# Minibinder design against a Spirosoma response regulator receiver protein

This site on a response regulator receiver protein from Spirosoma poses a mixed chemical problem. Tyrosine rings and aliphatic side chains lie among glutamines and accessible backbone groups, so a binder has to cover nonpolar surface while satisfying the polar atoms it shields from water. All structures and binding outcomes described here are computed predictions, and none has been measured.

Target sequence: MNDGTKAHSGRTHRGAKILLIDDSPDHCSLIQTVLRESIPDSHLLIASTREQAISQLKSCQDAKESLPRLILLDLYFPLRDDGWQVLQLLKESSSPYRLIPVTVLSYSSQAEDIQTSYDLGATSYIVKPGTFQQWIAYFEALRQYWWQTVSLPI

Starting binder: MNSEEVQDSLLSILVAVAQENRGNRDAIREAAKFVALMMTEVDGKSPEEIREVLRKHIAEIEREAEKKDPDDRKVLLENASRVRELVEEV

Structure prediction before any mutation:
């Protein structure tokens, strides 16, 4: 036991929750694999509907457990503009979740979609890349610039 | 440089800007938006087109920075400066 010291940040990530809001089993499987490599001690929660996502967040609050430190939100989820509605709901001023960083995942490379996501409160936007290595690079960068900037005392 | 290499460089720029300006969440978020826009628009483009895209966004970043208080302005201008250096490598 002479490793894993309190000064080493590896233990501070143990059990950190990430909520993925995505109804595609293939995307969820990919993200799980990417997270295992890039944020290995994270605990992935998956919600396939808006209702399930809110229920999981509320469950954390009711059990007095940590909220997710990061939300990954797929915009093609599943019908109409449900992804936009989830983002708006999470970030409205009365939301207890509004300070949780939200990374939007989308196939859309339209500048308008990127701008709208940020206007609605997204903290980052990833156009879904075509290779596993690109996914790793994105999530490593995300960890470095957002994972460590989340205000914990909220 | 091809568009993929430029995209990797843009990501590295964002990380550097954020690490140098920890605590300025709003300005870092805005820098991330500009990086996302640039990464999207350079995809699959020729080096000449990439330089044009990057220069356009540098101008946009500088315009937005003028509207910010000094702490936020510093973050955005650092972002623009690093992107300007990248243009020279393309």

The binder has 90 residues, and every residue numbered above 90 belongs to the target. Binder helix 1 lies along the target helix bearing Tyr138 and Tyr145, while helix 2 runs past target Tyr118 toward Ile114 and Ser109. Each variant is built on the running best, and its swaps carry forward only if it takes over that role.

## Helix 1 and the neighboring tyrosines

It seems from the prediction that E4S/D8L, when placed in the starting design, is favorable to binding. Binder Asp8 has no steady target contact, whereas Leu8 rests against target Ala137 and Tyr138. Ser4 keeps the hydrogen bond that Glu4 makes to target Gln134, and binder Gln7 gains one to Tyr138. Covering an aromatic ring with leucine is a plausible source of the gain, though the swaps are not tested separately. This variant becomes the running best.

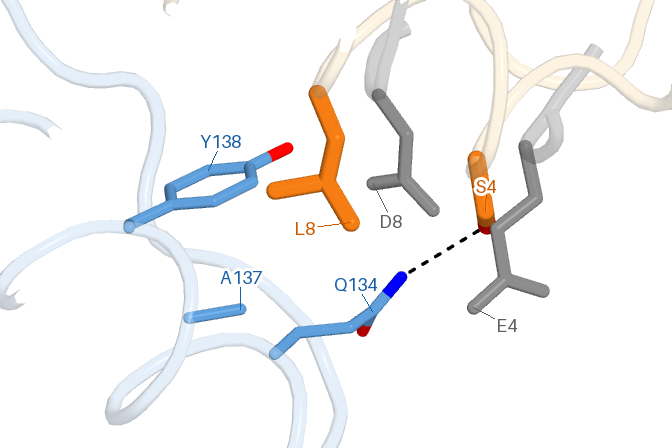
E4S/D8L beside target Gln134, Ala137 and Tyr138, with old side chains in gray, new ones in orange and target residues in blue. In every panel, a dashed line is a polar contact in that particular model; only those that persist from model to model count as bonds in the text.

Once A32S is introduced, the design is predicted to become a tighter binder. On helix 2, Ala32 touches target Tyr118 and hydrogen-bonds to it through the backbone. Ser32 keeps that bond, adds side-chain bonds to Tyr118 and the backbone of target Thr123, and lies against Tyr145, although the Gln7 bond to Tyr138 disappears. A hydroxyl probably suits this spot because it satisfies polar partners with little added bulk. Ser32 joins the running best.

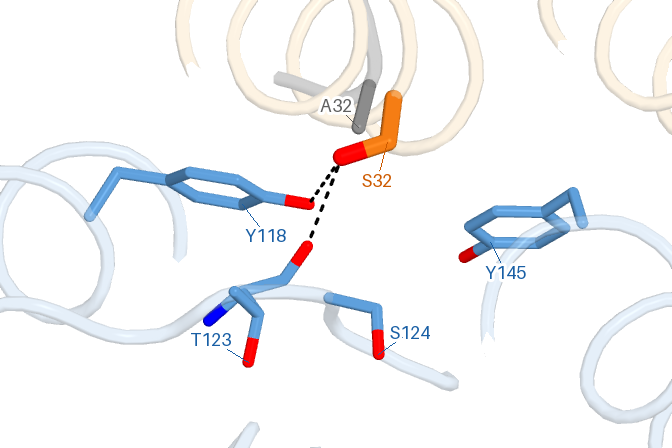
A32S among target Tyr118, Thr123, Ser124 and Tyr145.

With A18G, the binder's modelled hold is neither tighter nor looser. Ala18 on helix 1 leans on target Tyr145, while glycine only grazes Tyr145 and Thr149. A new backbone hydrogen bond between binder Gly23 and Thr149 may offset the missing methyl group. Ala18 stays.

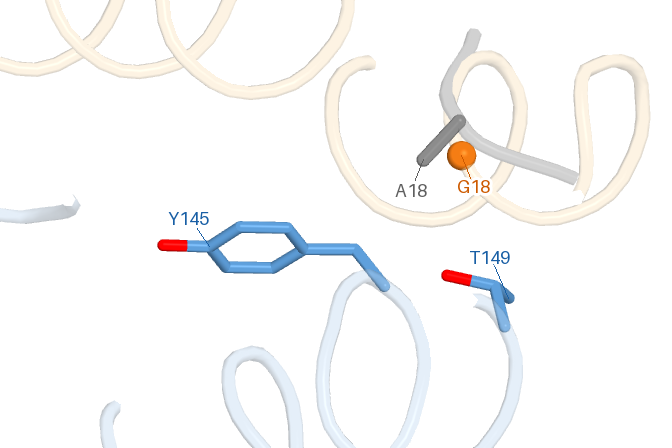
A18G near target Tyr145 and Thr149.

Under L11F/A18S, predicted affinity moves sharply downward. Phe11 on helix 1 keeps leucine's contacts with target Tyr138 and Ala141 and also reaches Leu142, and Ser18 still meets Tyr145. However, binder Val15 and Ser32 lose Tyr145, and Arg25 loses its hydrogen bond to the target Leu99 backbone. The larger ring may shift the helices, or the hydroxyl at 18 may be poorly accommodated.

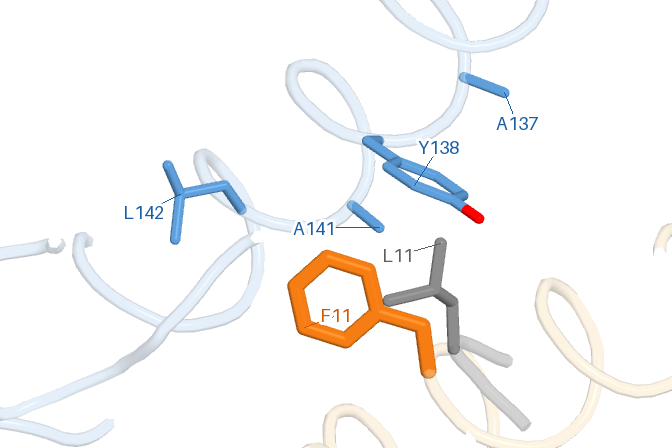
L11F against target Ala137, Tyr138, Ala141 and Leu142.

## Helix 2 and the loop before it

The swap set R25Q/D71E roughly matches the running best in predicted binding. Arg25, early in helix 2, bonds to the target Leu99 backbone and contacts Trp146, while Gln25 merely brushes Val150. Position 71 on helix 4 has no steady target contact with either side chain. The arginine's contacts appear dispensable, but neither swap is kept.

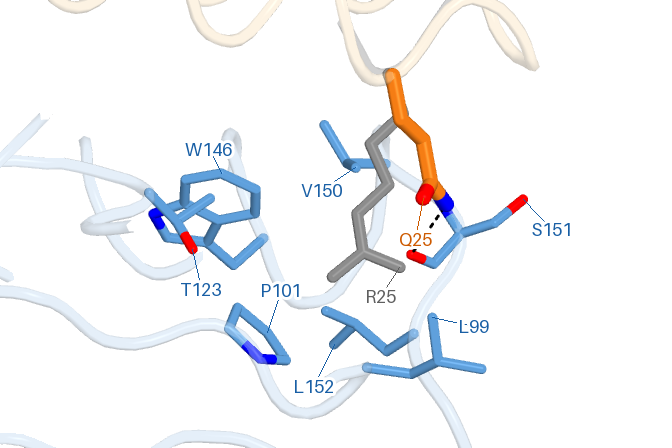
R25Q near target Leu99, Trp146 and Val150.

I28E/M39I, placed in the running best, is predicted to be strongly unfavorable to binding. Before these helix 2 swaps, Ile28 lightly touches target Tyr145, Thr149 and Val150, and Met39 lies against Tyr138. The variant yields no reliable bound arrangement, so its contacts cannot explain the result. A charge in fairly nonpolar surroundings and a branched replacement for flexible methionine are both possible causes.

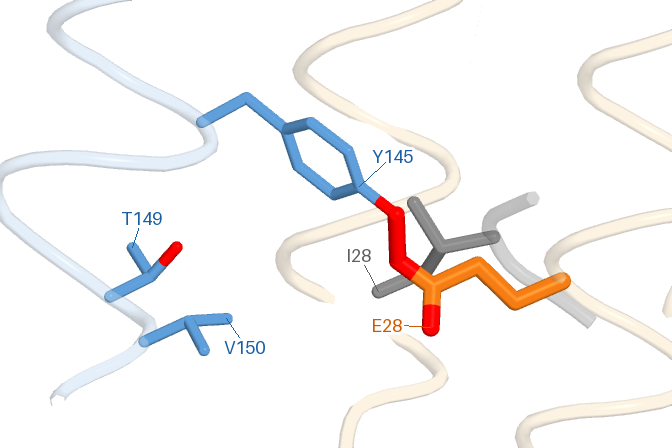
I28E with target Tyr145, Thr149 and Val150.

Once R22L/T40E is introduced, the design is expected to bind far more weakly. In the running best, loop residue Arg22 contacts target Thr149, and Thr40 on helix 2 sits against Ser109, Ile114 and Val127. The variant cannot be placed on the target with confidence. Glutamate may be too long and too charged for that largely hydrophobic patch, although this pair does not isolate it.

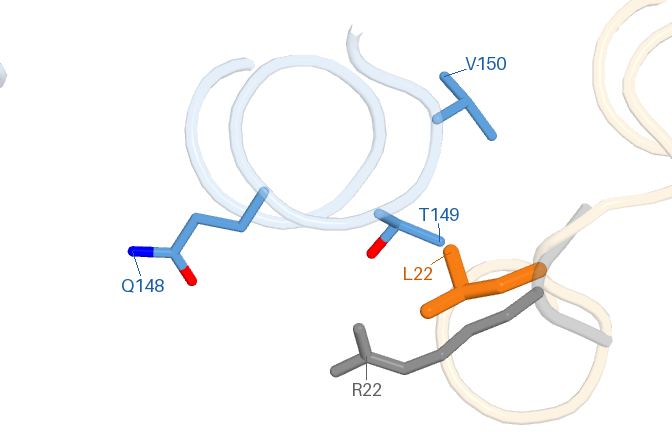
R22L near target Gln148, Thr149 and Val150, with the variant laid onto the earlier design's pose.

With S32V/K33H, the modelled hold is much looser. Binder Ser32 bonds to target Tyr118 and Thr123, and Lys33 lies along Tyr118, but no dependable complex emerges for their replacements. Valine cannot make serine's side-chain hydrogen bonds, and histidine lacks lysine's long flexible stem, so either could contribute.

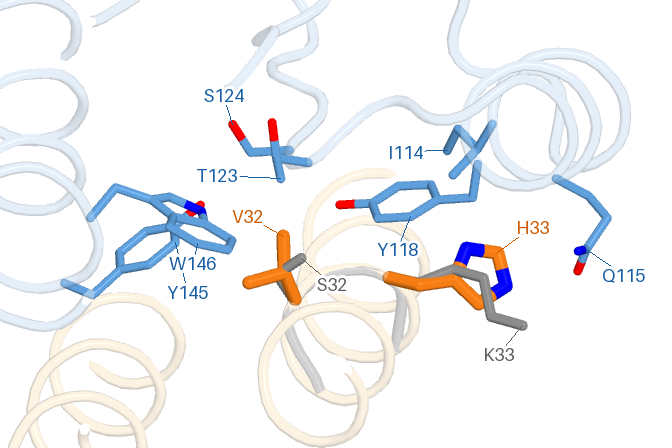
S32V/K33H laid onto the earlier design's pose, near target Gln115, Tyr118, Thr123 and Tyr145.

Under K33M, computed affinity hardly moves. Like lysine, binder Met33 lies against target Tyr118 and bonds to it through the backbone. This suggests that the long nonpolar stem matters more here than the charge. Lys33 stays.

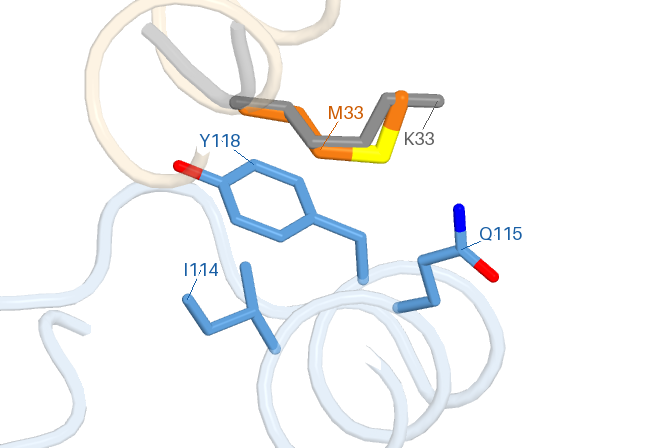
K33M beside target Ile114, Gln115 and Tyr118.

R22Q stands about level with the running best in the prediction. This loop residue trades its contact with target Thr149 for a hydrogen bond to Gln148 and contact with Leu152. Binder Val15 and Ala18 meanwhile lose Tyr145, so gains and losses may cancel. Arg22 stays.

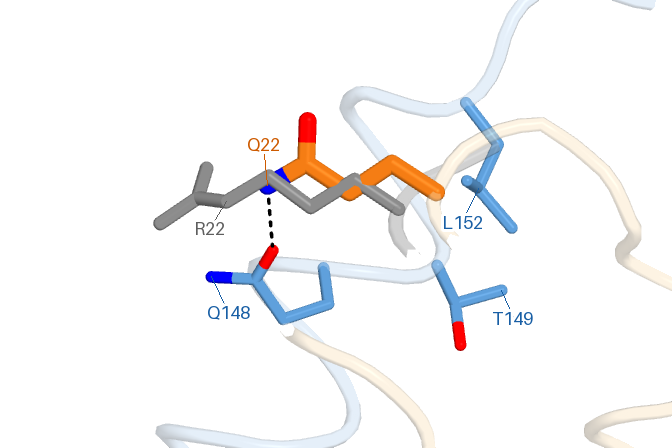
R22Q near target Gln148, Thr149 and Leu152.

## The surface from Tyr118 to Ser109

Q7E/S32D seems, as modelled, highly unfavorable to binding. On helix 1, Glu7 turns a glancing contact with target Tyr138 into a hydrogen bond. Asp32 bonds to target Tyr118 and Tyr145 but lacks serine's bond to the Thr123 backbone, and the backbone bonds from binder positions 32 and 33 to Tyr118 vanish. The new bonds may not repay the cost of burying a carboxylate, though Glu7 could share responsibility.

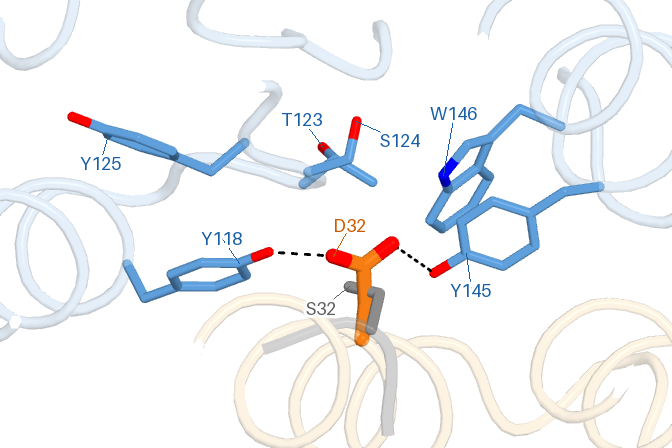
S32D among target Tyr118, Thr123, Ser124 and Tyr145.

Once S4E/T40A is introduced, the design becomes a tighter binder in the prediction. Position 4 returns to glutamate, which rests on target Gln134 where serine now only skims it. Ala40 keeps target Ser109 but gives up Ile114 and Val127, and binder Lys33 gains packing against Gln115. A smaller residue at 40 might let helix 2 settle better, but neither swap can be credited alone. Both enter the running best.

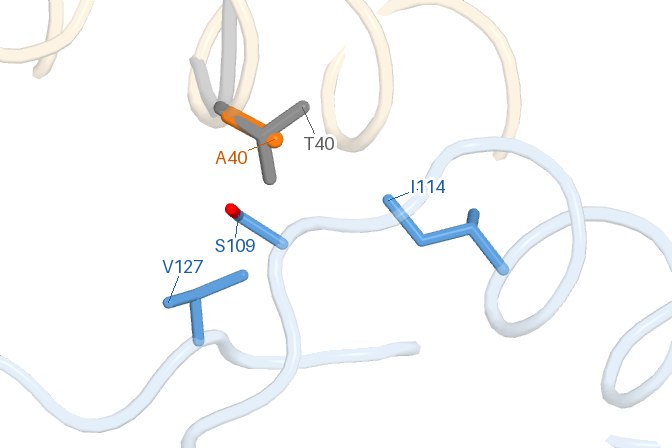
T40A facing target Ser109, Ile114 and Val127.

With Q19Y/A40M, the predicted hold is looser. Position 19 on helix 1 remains peripheral, exchanging a faint contact with target Gln144 for one with Gln148. Met40 reaches beyond Ser109 to target Ala111, Ile114 and Val127. These added contacts do not explain the decline, which would fit a preference for little bulk at 40 or a cost from Tyr19.

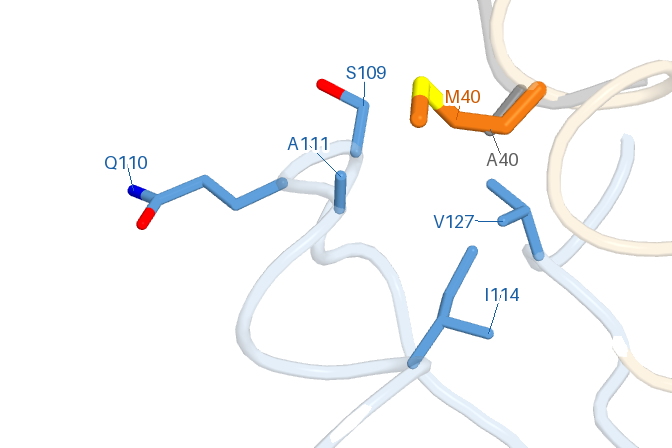
A40M against target Ser109, Ala111, Ile114 and Val127.

Under R22L/S32E, computed affinity falls steeply. Leu22 contacts target Thr149, where Arg22 now only grazes Gln148. Glu32 lies against target Tyr118 and Ser124 and bonds to Tyr145, but loses serine's hydrogen bonds to Tyr118 and Thr123. Binder Arg29 also loses Thr123. As with aspartate, a larger, charged group probably disrupts this polar network.

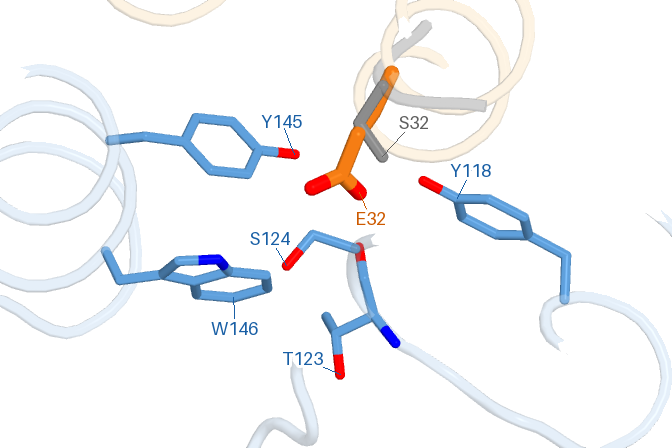
S32E among target Tyr118, Thr123, Ser124 and Tyr145.

## The helix 2 face over Ile114 and Tyr125

The swap set K33S/L37H is predicted to underperform the running best by a wide margin. Binder Lys33 engages target Gln115 and Tyr118, and Leu37 covers Ala111 and Ile114. No trustworthy binding geometry is found for the variant. Both swaps remove aliphatic surface from this face, which plausibly undermines its packing.

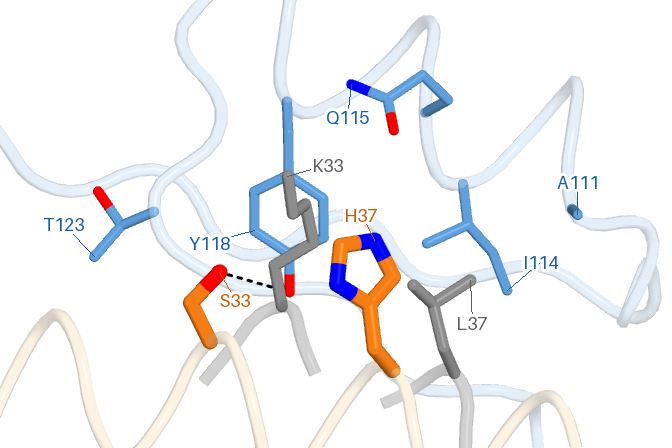
K33S/L37H with target Ala111, Ile114, Gln115 and Tyr118.

V15S/A36M, placed in the running best, appears very unfavorable to predicted binding. Ser15 on helix 1 retains target Gln144 but loses valine's contact with Ala141. Ala36 lightly touches target Ile114, Tyr118 and Tyr125, whereas Met36 presses on Tyr125 and Tyr138. Lost hydrophobic cover at 15, crowding at 36, or both may be responsible.

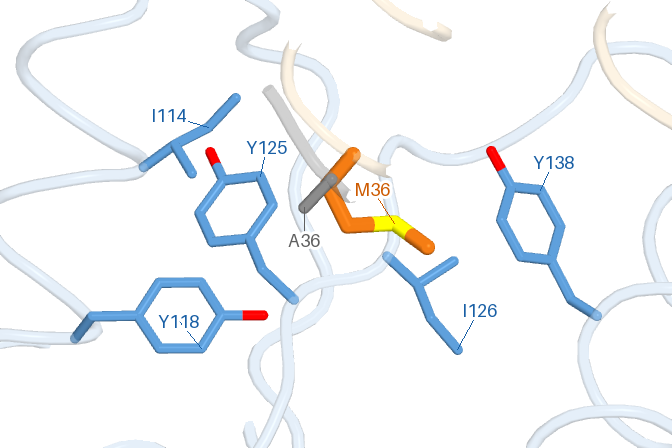
A36M among target Ile114, Tyr118, Tyr125 and Tyr138.

Once R22L/K33M is introduced, the design is expected to bind about as tightly as before. Leu22 again meets target Thr149, and Met33 keeps contact with Gln115 and Tyr118 while losing lysine's hydrogen bond to Gln115. Neither swap is kept. The tolerance of Leu22 here points to T40E and S32E as the likelier causes of the earlier losses alongside R22L.

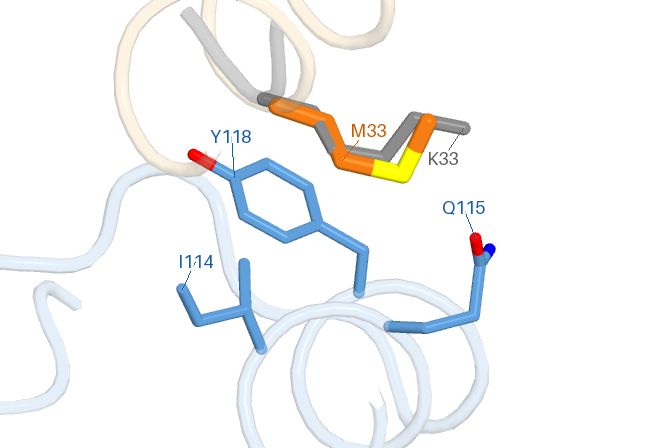
K33M next to target Ile114, Gln115 and Tyr118.

With S32D/A36E, the modelled hold is far looser. Asp32 touches target Ser124 and Tyr145 but makes none of serine's hydrogen bonds, and Glu36 lies against Tyr125, which alanine only brushes. Binder Lys33 loses its packing against Gln115 and its backbone bond to Tyr118. Carboxylates a helical turn apart probably repel each other and are costly to remove from water.

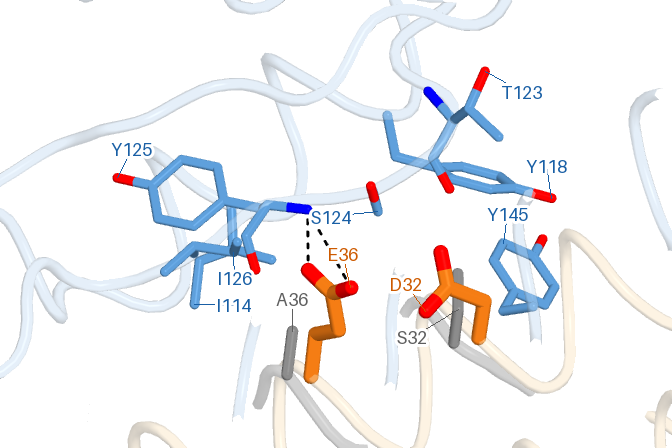
S32D/A36E facing target Tyr118, Ser124, Tyr125 and Tyr145.

## The whole interface

The best design overall differs from the start by D8L/A32S/T40A. It is predicted to bind far better than the start, and its interface is modelled with confidence.

Final binder: MNSEEVQLSLLSILVAVAQENRGNRDAIREASKFVALMMAEVDGKSPEEIREVLRKHIAEIEREAEKKDPDDRKVLLENASRVRELVEEV

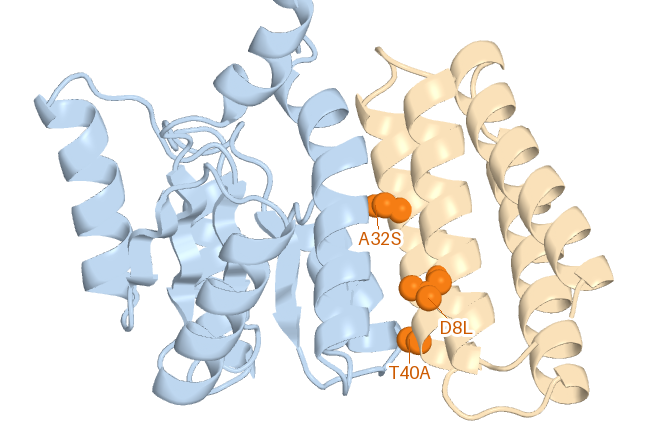
The final complex, with the target in pale blue, the binder in pale orange and side chains that differ from the start as orange spheres.

On helix 1, the predictions favor an aliphatic face, with binder Leu8, Leu11, Leu14, Val15 and Ala18 covering target Tyr138, Ala141 and Tyr145. On helix 2, the clearest preference is for small, neutral serine at 32, bonded to target Tyr118 and the Thr123 backbone, while nearby Arg29 bonds to the backbone of Tyr118 and Ala122. The favored designs also have a long unbranched side chain at 33, leucine at 37 over target Ala111 and Ile114, methionine at 39 against Tyr138, and small residues at 36 and 40. Binder positions 22 and 25 appear more forgiving.

The predictions argue against acidic residues at binder position 32 and, less certainly, at 28, 36 and 40. They also disfavor extra bulk at 11, 32, 36 and 40, and polar replacements at 15 and 37. These cautions come from paired swaps, so the share belonging to each position remains an inference.